# An antibody Fv against a sugar metabolism transcriptional regulator

The binder covered a mostly helical surface of a sugar metabolism transcriptional regulator from Pseudomonadota. This surface included the N-terminus and a helix face that mixed acidic and basic side chains with a tryptophan.

Target sequence: MILSELRDYLKTNQRAALIDLSHRFDADPDALRGMLDKWVAKGKVEKLPQGSPCGGGCCKCDPATTEIYEWVG

Starting Fv: VH: QVQLQQWGAGLLKPSETLSLTCAVYGGSLSNSIWSWIRQPPGKGLEWIGEIFDDEDTDYNPSLKSRVTISVDTSKNQFSLKLSSVTAADTAVYYCARTAFSSTGIAISNWGQGTLVTVSS VL: DVVMTQSPLSLPVTPGEPASISCRSSQSLLSSNGRTLLDWYLQKPGQSPQLLIYLASKRASGVPDRFSGSGSGTDFTLKISRVEAEDVGVYYCMQSHVLPNTFGQGTKVEIK

The two are predicted to dock like this:
């Protein structure tokens, strides 16, 4: 159940880059954006401003091109 | 490609429970949102609620106390129950699907509709 | 609940002419991810609704180029550049930004 696994992953990890989610769930980024739209609509997830860090300073992502989502529920 | 076929009793008396079933063809229940929408005769559309393929549900607050949406993965079907019906529940009921890959969270597939009439 | 208000509610049209339908939301439909969760559906006579436009401006598969969606925030427009007889029916906007999902009242398009 990728939709609930996506929720639970973000709840546990607090932040995640879309590209890392795409790799983790073996899913097209556009499909994941649709799923994330749902969790944003439910008030559980928010997209961070472009260029935000991945979290904890451990991410190798390029902040200028990376979409980052955060658990807020 | 994905097609939805729905059925259920079309004539009810007040206080009965509305029960409709939707079968999914050309795809599985996995990784989609399954919803019910209704339309009173000559009126607009009302979203009833939705269920994820993991049985997590959201219901319209106006109906929440009376509505249950369920999945049966073994039959590739999902269902609507609406308890304690009145004449105000007379409507065409549609089952529907949201696929994530091409349309965001827009409704991409609709069933053929079932008219449910509650006698006065 | 987010209230979706369509105008006009009835739109008699002449084939070949343009048509425009307005939809206004009681709050912004722009989500934190920059996506605008506003969709348009057409319900032709005797049929189930069908998706025309999603994310405010993107045409669904198989939808002719004469349909276009625009707008952001709270004000949205569906345009038909040259109305054809097959375009008659009731047009609904829907928001999915805040639960419960809500529809506009519908705009009935018919040949005059």

At the outset, the heavy chain lay over target Leu3, Lys38 and Trp39 and formed salt bridges with Arg7, Lys38 and Lys42. CDR-L1 of the light chain gathered around target Asp37 and reached Lys47. Numbering is sequential along each chain, and binder residues are labelled heavy or light.

All structures and outcomes here were computed, and none was checked in the laboratory. Each variant was built on and compared with the reference, the best design up to that point.

## 1. Heavy N31Y/F52H

Heavy Asn31 hydrogen-bonded to the backbone of target Ile2, while heavy Phe52 lay against Leu3, Lys38, Trp39 and Lys42. The variant was predicted to bind worse and was dropped. It could not be placed reliably on the target. Histidine may have been too polar for that patch, or tyrosine too bulky beside Ile2.

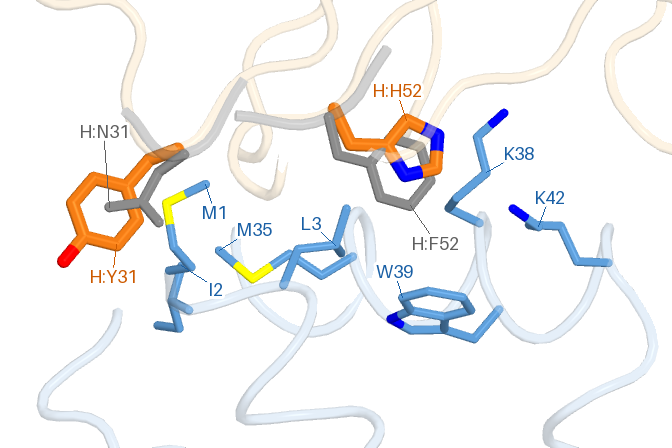
Heavy N31Y/F52H near target Ile2, Leu3 and Trp39, with old side chains gray, new ones orange and target residues blue. Each close-up shows one of several predicted models, with close polar atoms joined by dashes; the description keeps to bonds found in a majority of the models.

## 2. Light R35K

Light Arg35 rested against target Asp37 and formed a salt bridge with it. Lysine reduced predicted binding, so the reference stood. The model settled on no dependable pose. Positive charge alone was apparently insufficient, perhaps because lysine lacks arginine's reach and multiple hydrogen-bond donors.

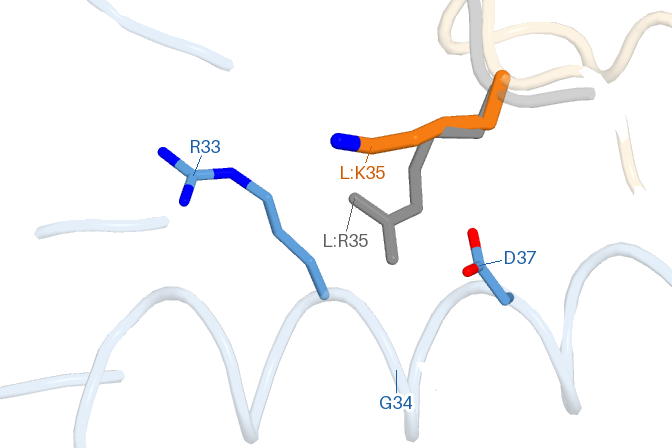
Light R35K laid onto the earlier design's pose, with target Arg33, Gly34 and Asp37.

## 3. Heavy D53F

Heavy Asp53 touched target Met1. The predicted effect was negative, and the mutation was discarded. Phenylalanine lay against Leu3 and Ser4, and heavy Asp56 gained a salt bridge to Lys42, while light Arg35 stopped packing against Asp37. These mixed changes offered no clear explanation.

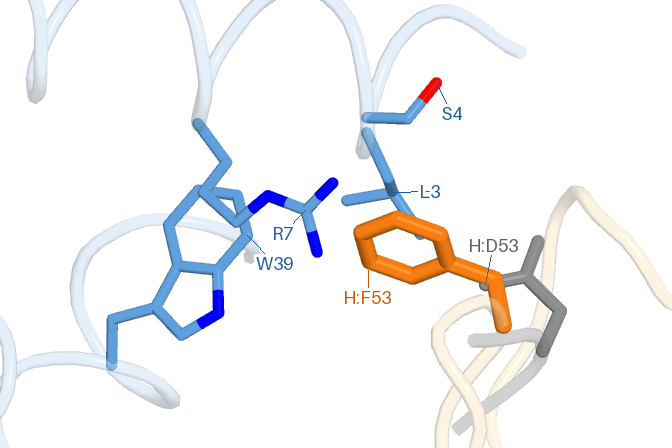
Heavy D53F with target Leu3, Ser4, Arg7 and Trp39, the old binder laid onto the new pose.

## 4. Heavy I105Q/light N33Y

Heavy Ile105 sat against target Asp37 and Lys38; light Asn33 hydrogen-bonded to Asp37 and touched Lys47. This was a poorer predicted binder and was not kept. Both replacements preserved those contacts, and glutamine added a hydrogen bond to Lys38. Burying a polar amide may have cost more than that bond returned, though the tyrosine could equally have been responsible.

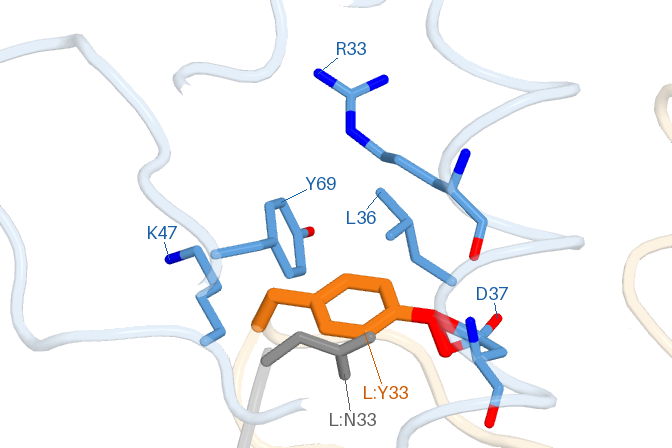
Light N33Y near target Arg33, Asp37, Lys47 and Tyr69.

## 5. Heavy N31I/D56E

Heavy Asn31 bonded to the backbone of target Ile2, and heavy Asp56 paired with Arg7. Predicted binding was essentially unchanged, and the reference remained. Isoleucine gave up the hydrogen bond but nestled against Ile2 and Met35, plausibly an even trade. Glutamate maintained the salt bridge despite its extra length.

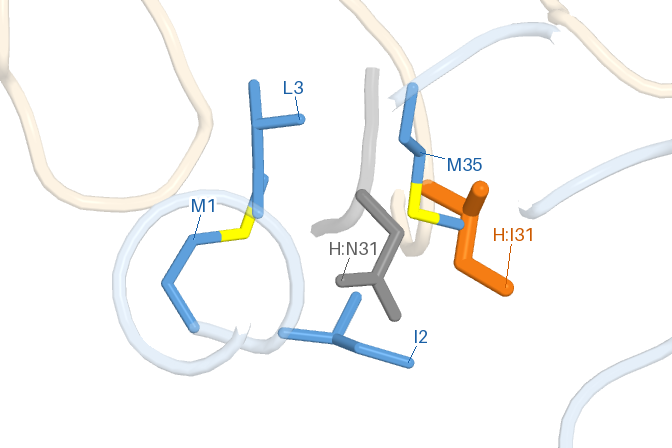
Heavy N31I beside target Met1, Ile2, Leu3 and Met35.

## 6. Heavy G104K/light L37R

Heavy Gly104 only grazed target Gly34 and Asp37, and light Leu37 leaned on Asp37. The predicted effect was strongly negative, so neither mutation was retained. No reliable complex emerged. Although both new charges could complement Asp37, the long side chains may have crowded the helix or repelled neighboring Lys38.

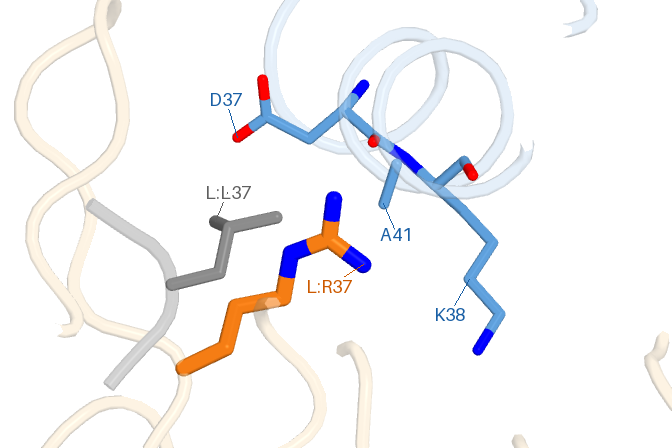
Light L37R with target Asp37, Lys38 and Ala41.

## 7. Light R35N/L37N

Both original residues contacted target Asp37, light Arg35 through a salt bridge and light Leu37 through packing. The variant was predicted to bind about as well as the reference and did not replace it. Light Asn35 bonded to the backbone of Asp30 and touched Arg33, while light Asn37 and light Ser31 hydrogen-bonded to Asp37. This neutral network, along with new heavy-chain contacts to Met1 and Lys42, may have offset the lost ion pair.

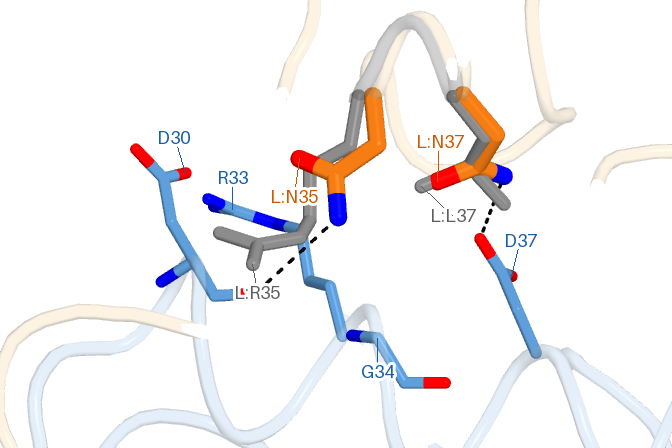
Light R35N/L37N with target Asp30, Arg33, Gly34 and Asp37, the old binder laid onto the new pose.

## 8. Light R35N

Here light Arg35, the salt-bridge partner of target Asp37, was replaced on its own. Predicted binding was reduced, and the starting design remained the reference. Light Asn35 and light Ser31 hydrogen-bonded to Asp37, but heavy Ile105 shifted from Lys38 to Met35. Comparison with variant 7 suggested that L37N had compensated for the missing arginine, possibly by giving Asp37 another donor.

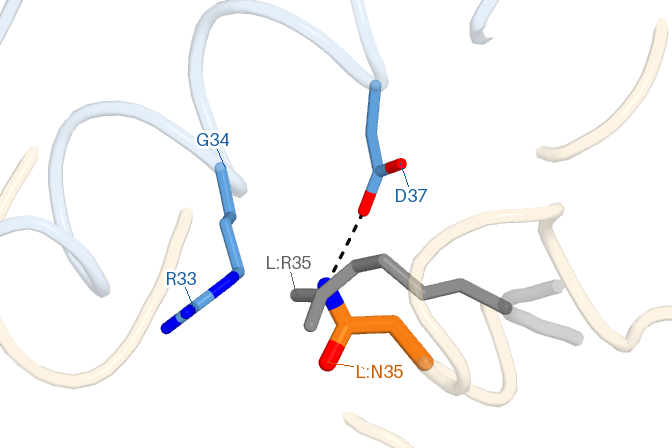
Light R35N beside target Arg33, Gly34 and Asp37.

## 9. Heavy I105L

Heavy Ile105 lay across target Asp37 and Lys38. Its isomer gave a better predicted binder, which became the reference. Leucine touched the same residues, while heavy Asp58 gained a salt bridge to Lys38 and heavy Ser102 reached Asp30. Moving the branch point probably let this nonpolar side chain fit the helix more comfortably.

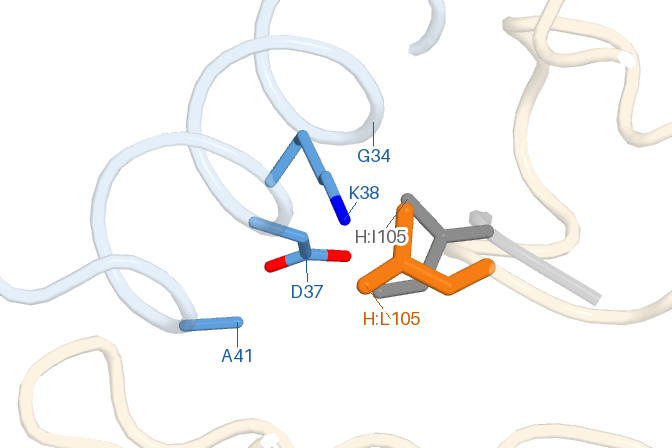
Heavy I105L with target Gly34, Asp37, Lys38 and Ala41.

## 10. Heavy F52L/light H97N

Heavy Phe52 contacted target Leu3, Lys38, Trp39 and Lys42, whereas light His97 just brushed Ala41. Predicted binding improved, and both mutations were carried forward. Leucine kept only Leu3 and Trp39, and light Asn97 stayed peripheral. New salt bridges joined heavy Glu50 to Lys42 and heavy Asp54 to Arg7, although the bridge from heavy Asp58 to Lys38 and contacts with Met1 and Ile2 were lost. The smaller nonpolar residue may have let the acids approach, but its contribution was not isolated.

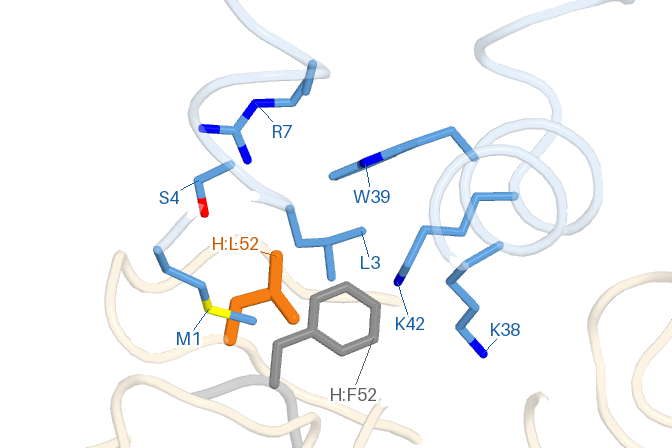
Heavy F52L among target Leu3, Arg7, Lys38, Trp39 and Lys42.

## 11. Heavy D56Y/light S96F

Heavy Asp56 formed a salt bridge with target Arg7, and light Ser96 lay at the fringe of Ala41. The variant was predicted to bind much worse and was set aside. Tyrosine rested on Trp39, while phenylalanine made little contact. Arg7 lost both heavy Asp54 and Asp56, pairing instead with heavy Asp53 and Glu55, which left the latter near the like charge of target Asp8. Light Leu99 also lost a backbone hydrogen bond to Ala41. Either disturbance could have contributed.

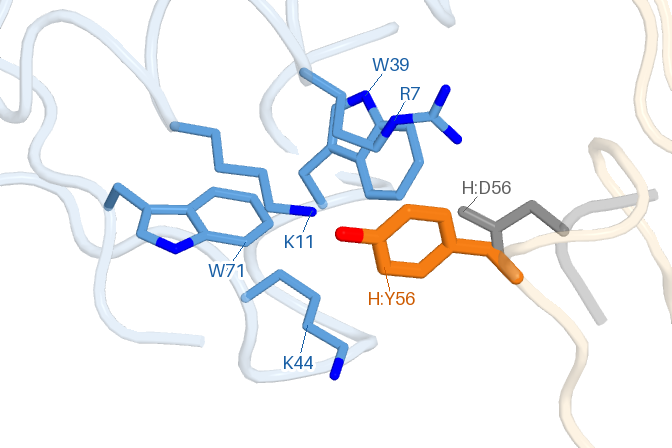
Heavy D56Y near target Arg7, Lys11, Trp39 and Lys44.

## 12. Heavy F100L/light N101L

In the current reference, heavy Phe100 touched target Met1, Leu3 and Lys38, while light Asn101 scarcely reached Lys38. The predicted effect was positive, making this the new reference. Heavy Leu100 retained only Leu3, and light Leu101 remained marginal. The contacts did not account for the gain; relief of crowding or better packing within the Fv was possible.

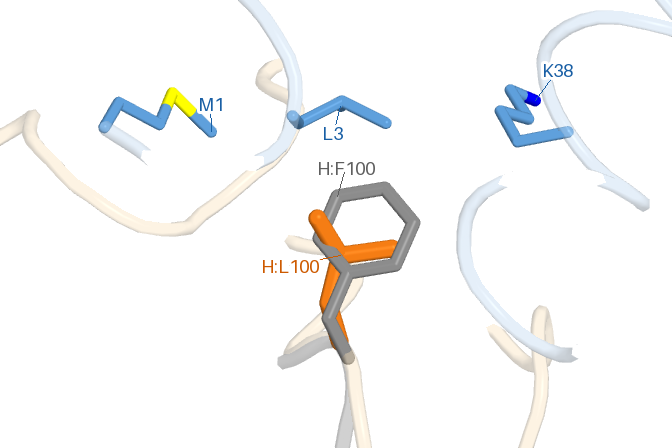
Heavy F100L with target Met1, Leu3 and Lys38.

## 13. Heavy D54T/D56E

Heavy Asp54 hydrogen-bonded to target Ser4 and shared Arg7 with heavy Asp56, which also touched Trp39. Predicted binding was sharply reduced, and the pair was rejected. Glutamate preserved its predecessor's contacts, but threonine found no lasting partner. Since D56E had been tolerated in variant 5, losing heavy Asp54 was the likelier cause, although the background differed.

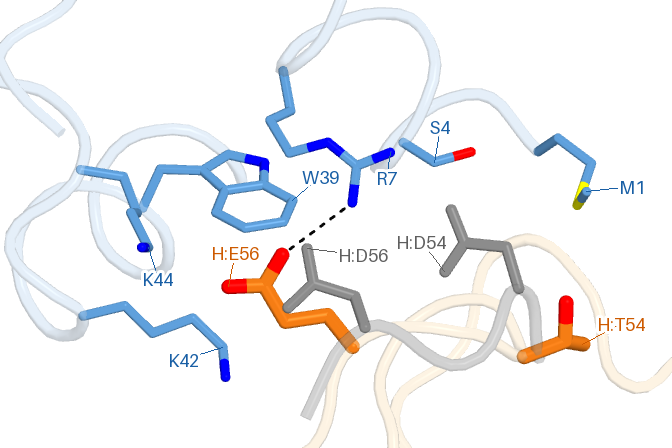
Heavy D54T/D56E near target Ser4, Arg7 and Trp39.

## 14. Heavy E55G/S101V

Neither heavy Glu55 nor heavy Ser101 held a persistent contact with the target. The variant was predicted to bind better and took over as the reference. The new residues made no lasting contacts either, but CDR-H3 rearranged: heavy Leu100 moved from Leu3 to Ala31, heavy Thr103 met Asp30 and Ala31, and heavy Leu105 left Asp37. The benefit was probably indirect, perhaps from glycine easing the CDR-H2 turn or valine reshaping CDR-H3.

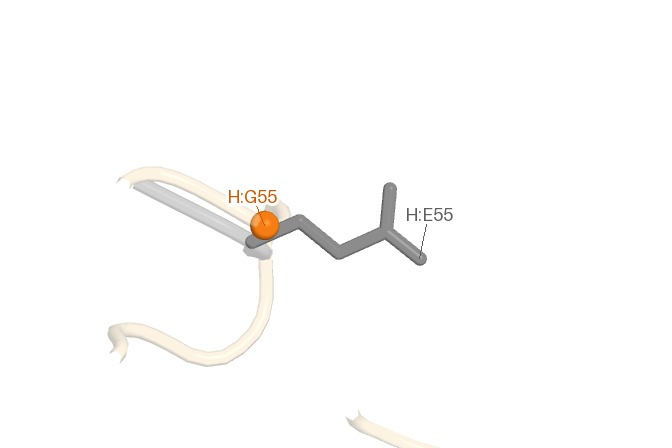
Heavy E55G, with no target residue close enough to be drawn.

## 15. Heavy D54L/D56M

Heavy Asp54 and Asp56 both formed salt bridges with target Arg7. The result was a far poorer predicted binder, and the reference was retained. Methionine lay on Trp39, leucine found no stable partner, and the pose shifted, with heavy Leu105 losing Met1. Nonpolar packing apparently could not replace the charge pairing around Arg7.

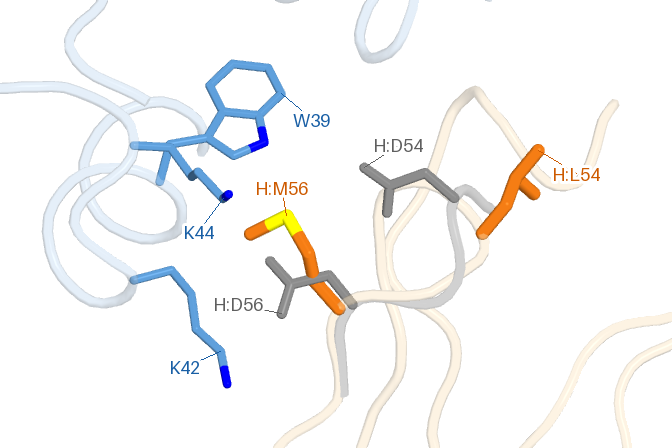
Heavy D54L/D56M with target Trp39, Lys42 and Lys44, the old binder laid onto the new pose.

## What the target wants from a binder

Variant 14 was the best overall, carrying heavy F52L/E55G/F100L/S101V/I105L and light H97N/N101L. It was predicted to bind far better than the starting design, with a confidently modelled interface.

Final Fv: VH: QVQLQQWGAGLLKPSETLSLTCAVYGGSLSNSIWSWIRQPPGKGLEWIGEILDDGDTDYNPSLKSRVTISVDTSKNQFSLKLSSVTAADTAVYYCARTALVSTGLAISNWGQGTLVTVSS VL: DVVMTQSPLSLPVTPGEPASISCRSSQSLLSSNGRTLLDWYLQKPGQSPQLLIYLASKRASGVPDRFSGSGSGTDFTLKISRVEAEDVGVYYCMQSNVLPLTFGQGTKVEIK

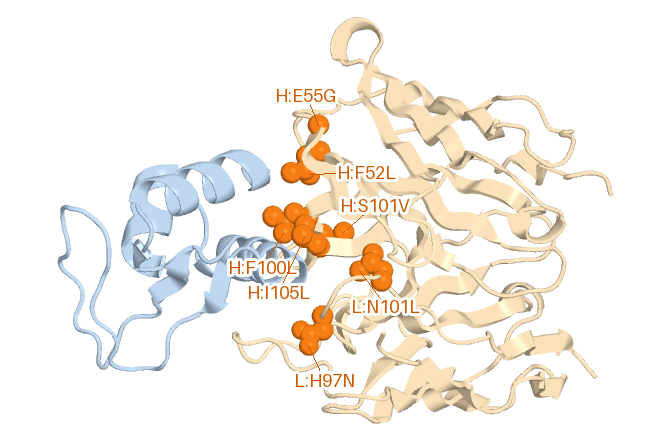
The final complex, with the target pale blue, the binder pale orange and side chains that differ from the start shown as orange spheres.

The predictions favored acids facing the target's basic residues: heavy 54 and 56 at Arg7, and heavy Glu50 and Asp58 toward Lys38 and Lys42, although the last two acids were never varied. Target Asp37 appeared to want several hydrogen-bond donors, supplied by light Ser31, Asn33 and Arg35. Asparagines at both light 35 and 37 were a comparable alternative.

Between these polar anchors, the predictions favored medium-sized aliphatic side chains, with leucine at heavy 52 against Trp39, at heavy 100 against Ala31, and at heavy 105 against Met1 and Lys38. Only the last was tested alone. They argued against removing the acids around Arg7, replacing light Arg35 by itself with lysine or asparagine, placing phenylalanine at heavy 53, or introducing long cations together at heavy 104 and light 37.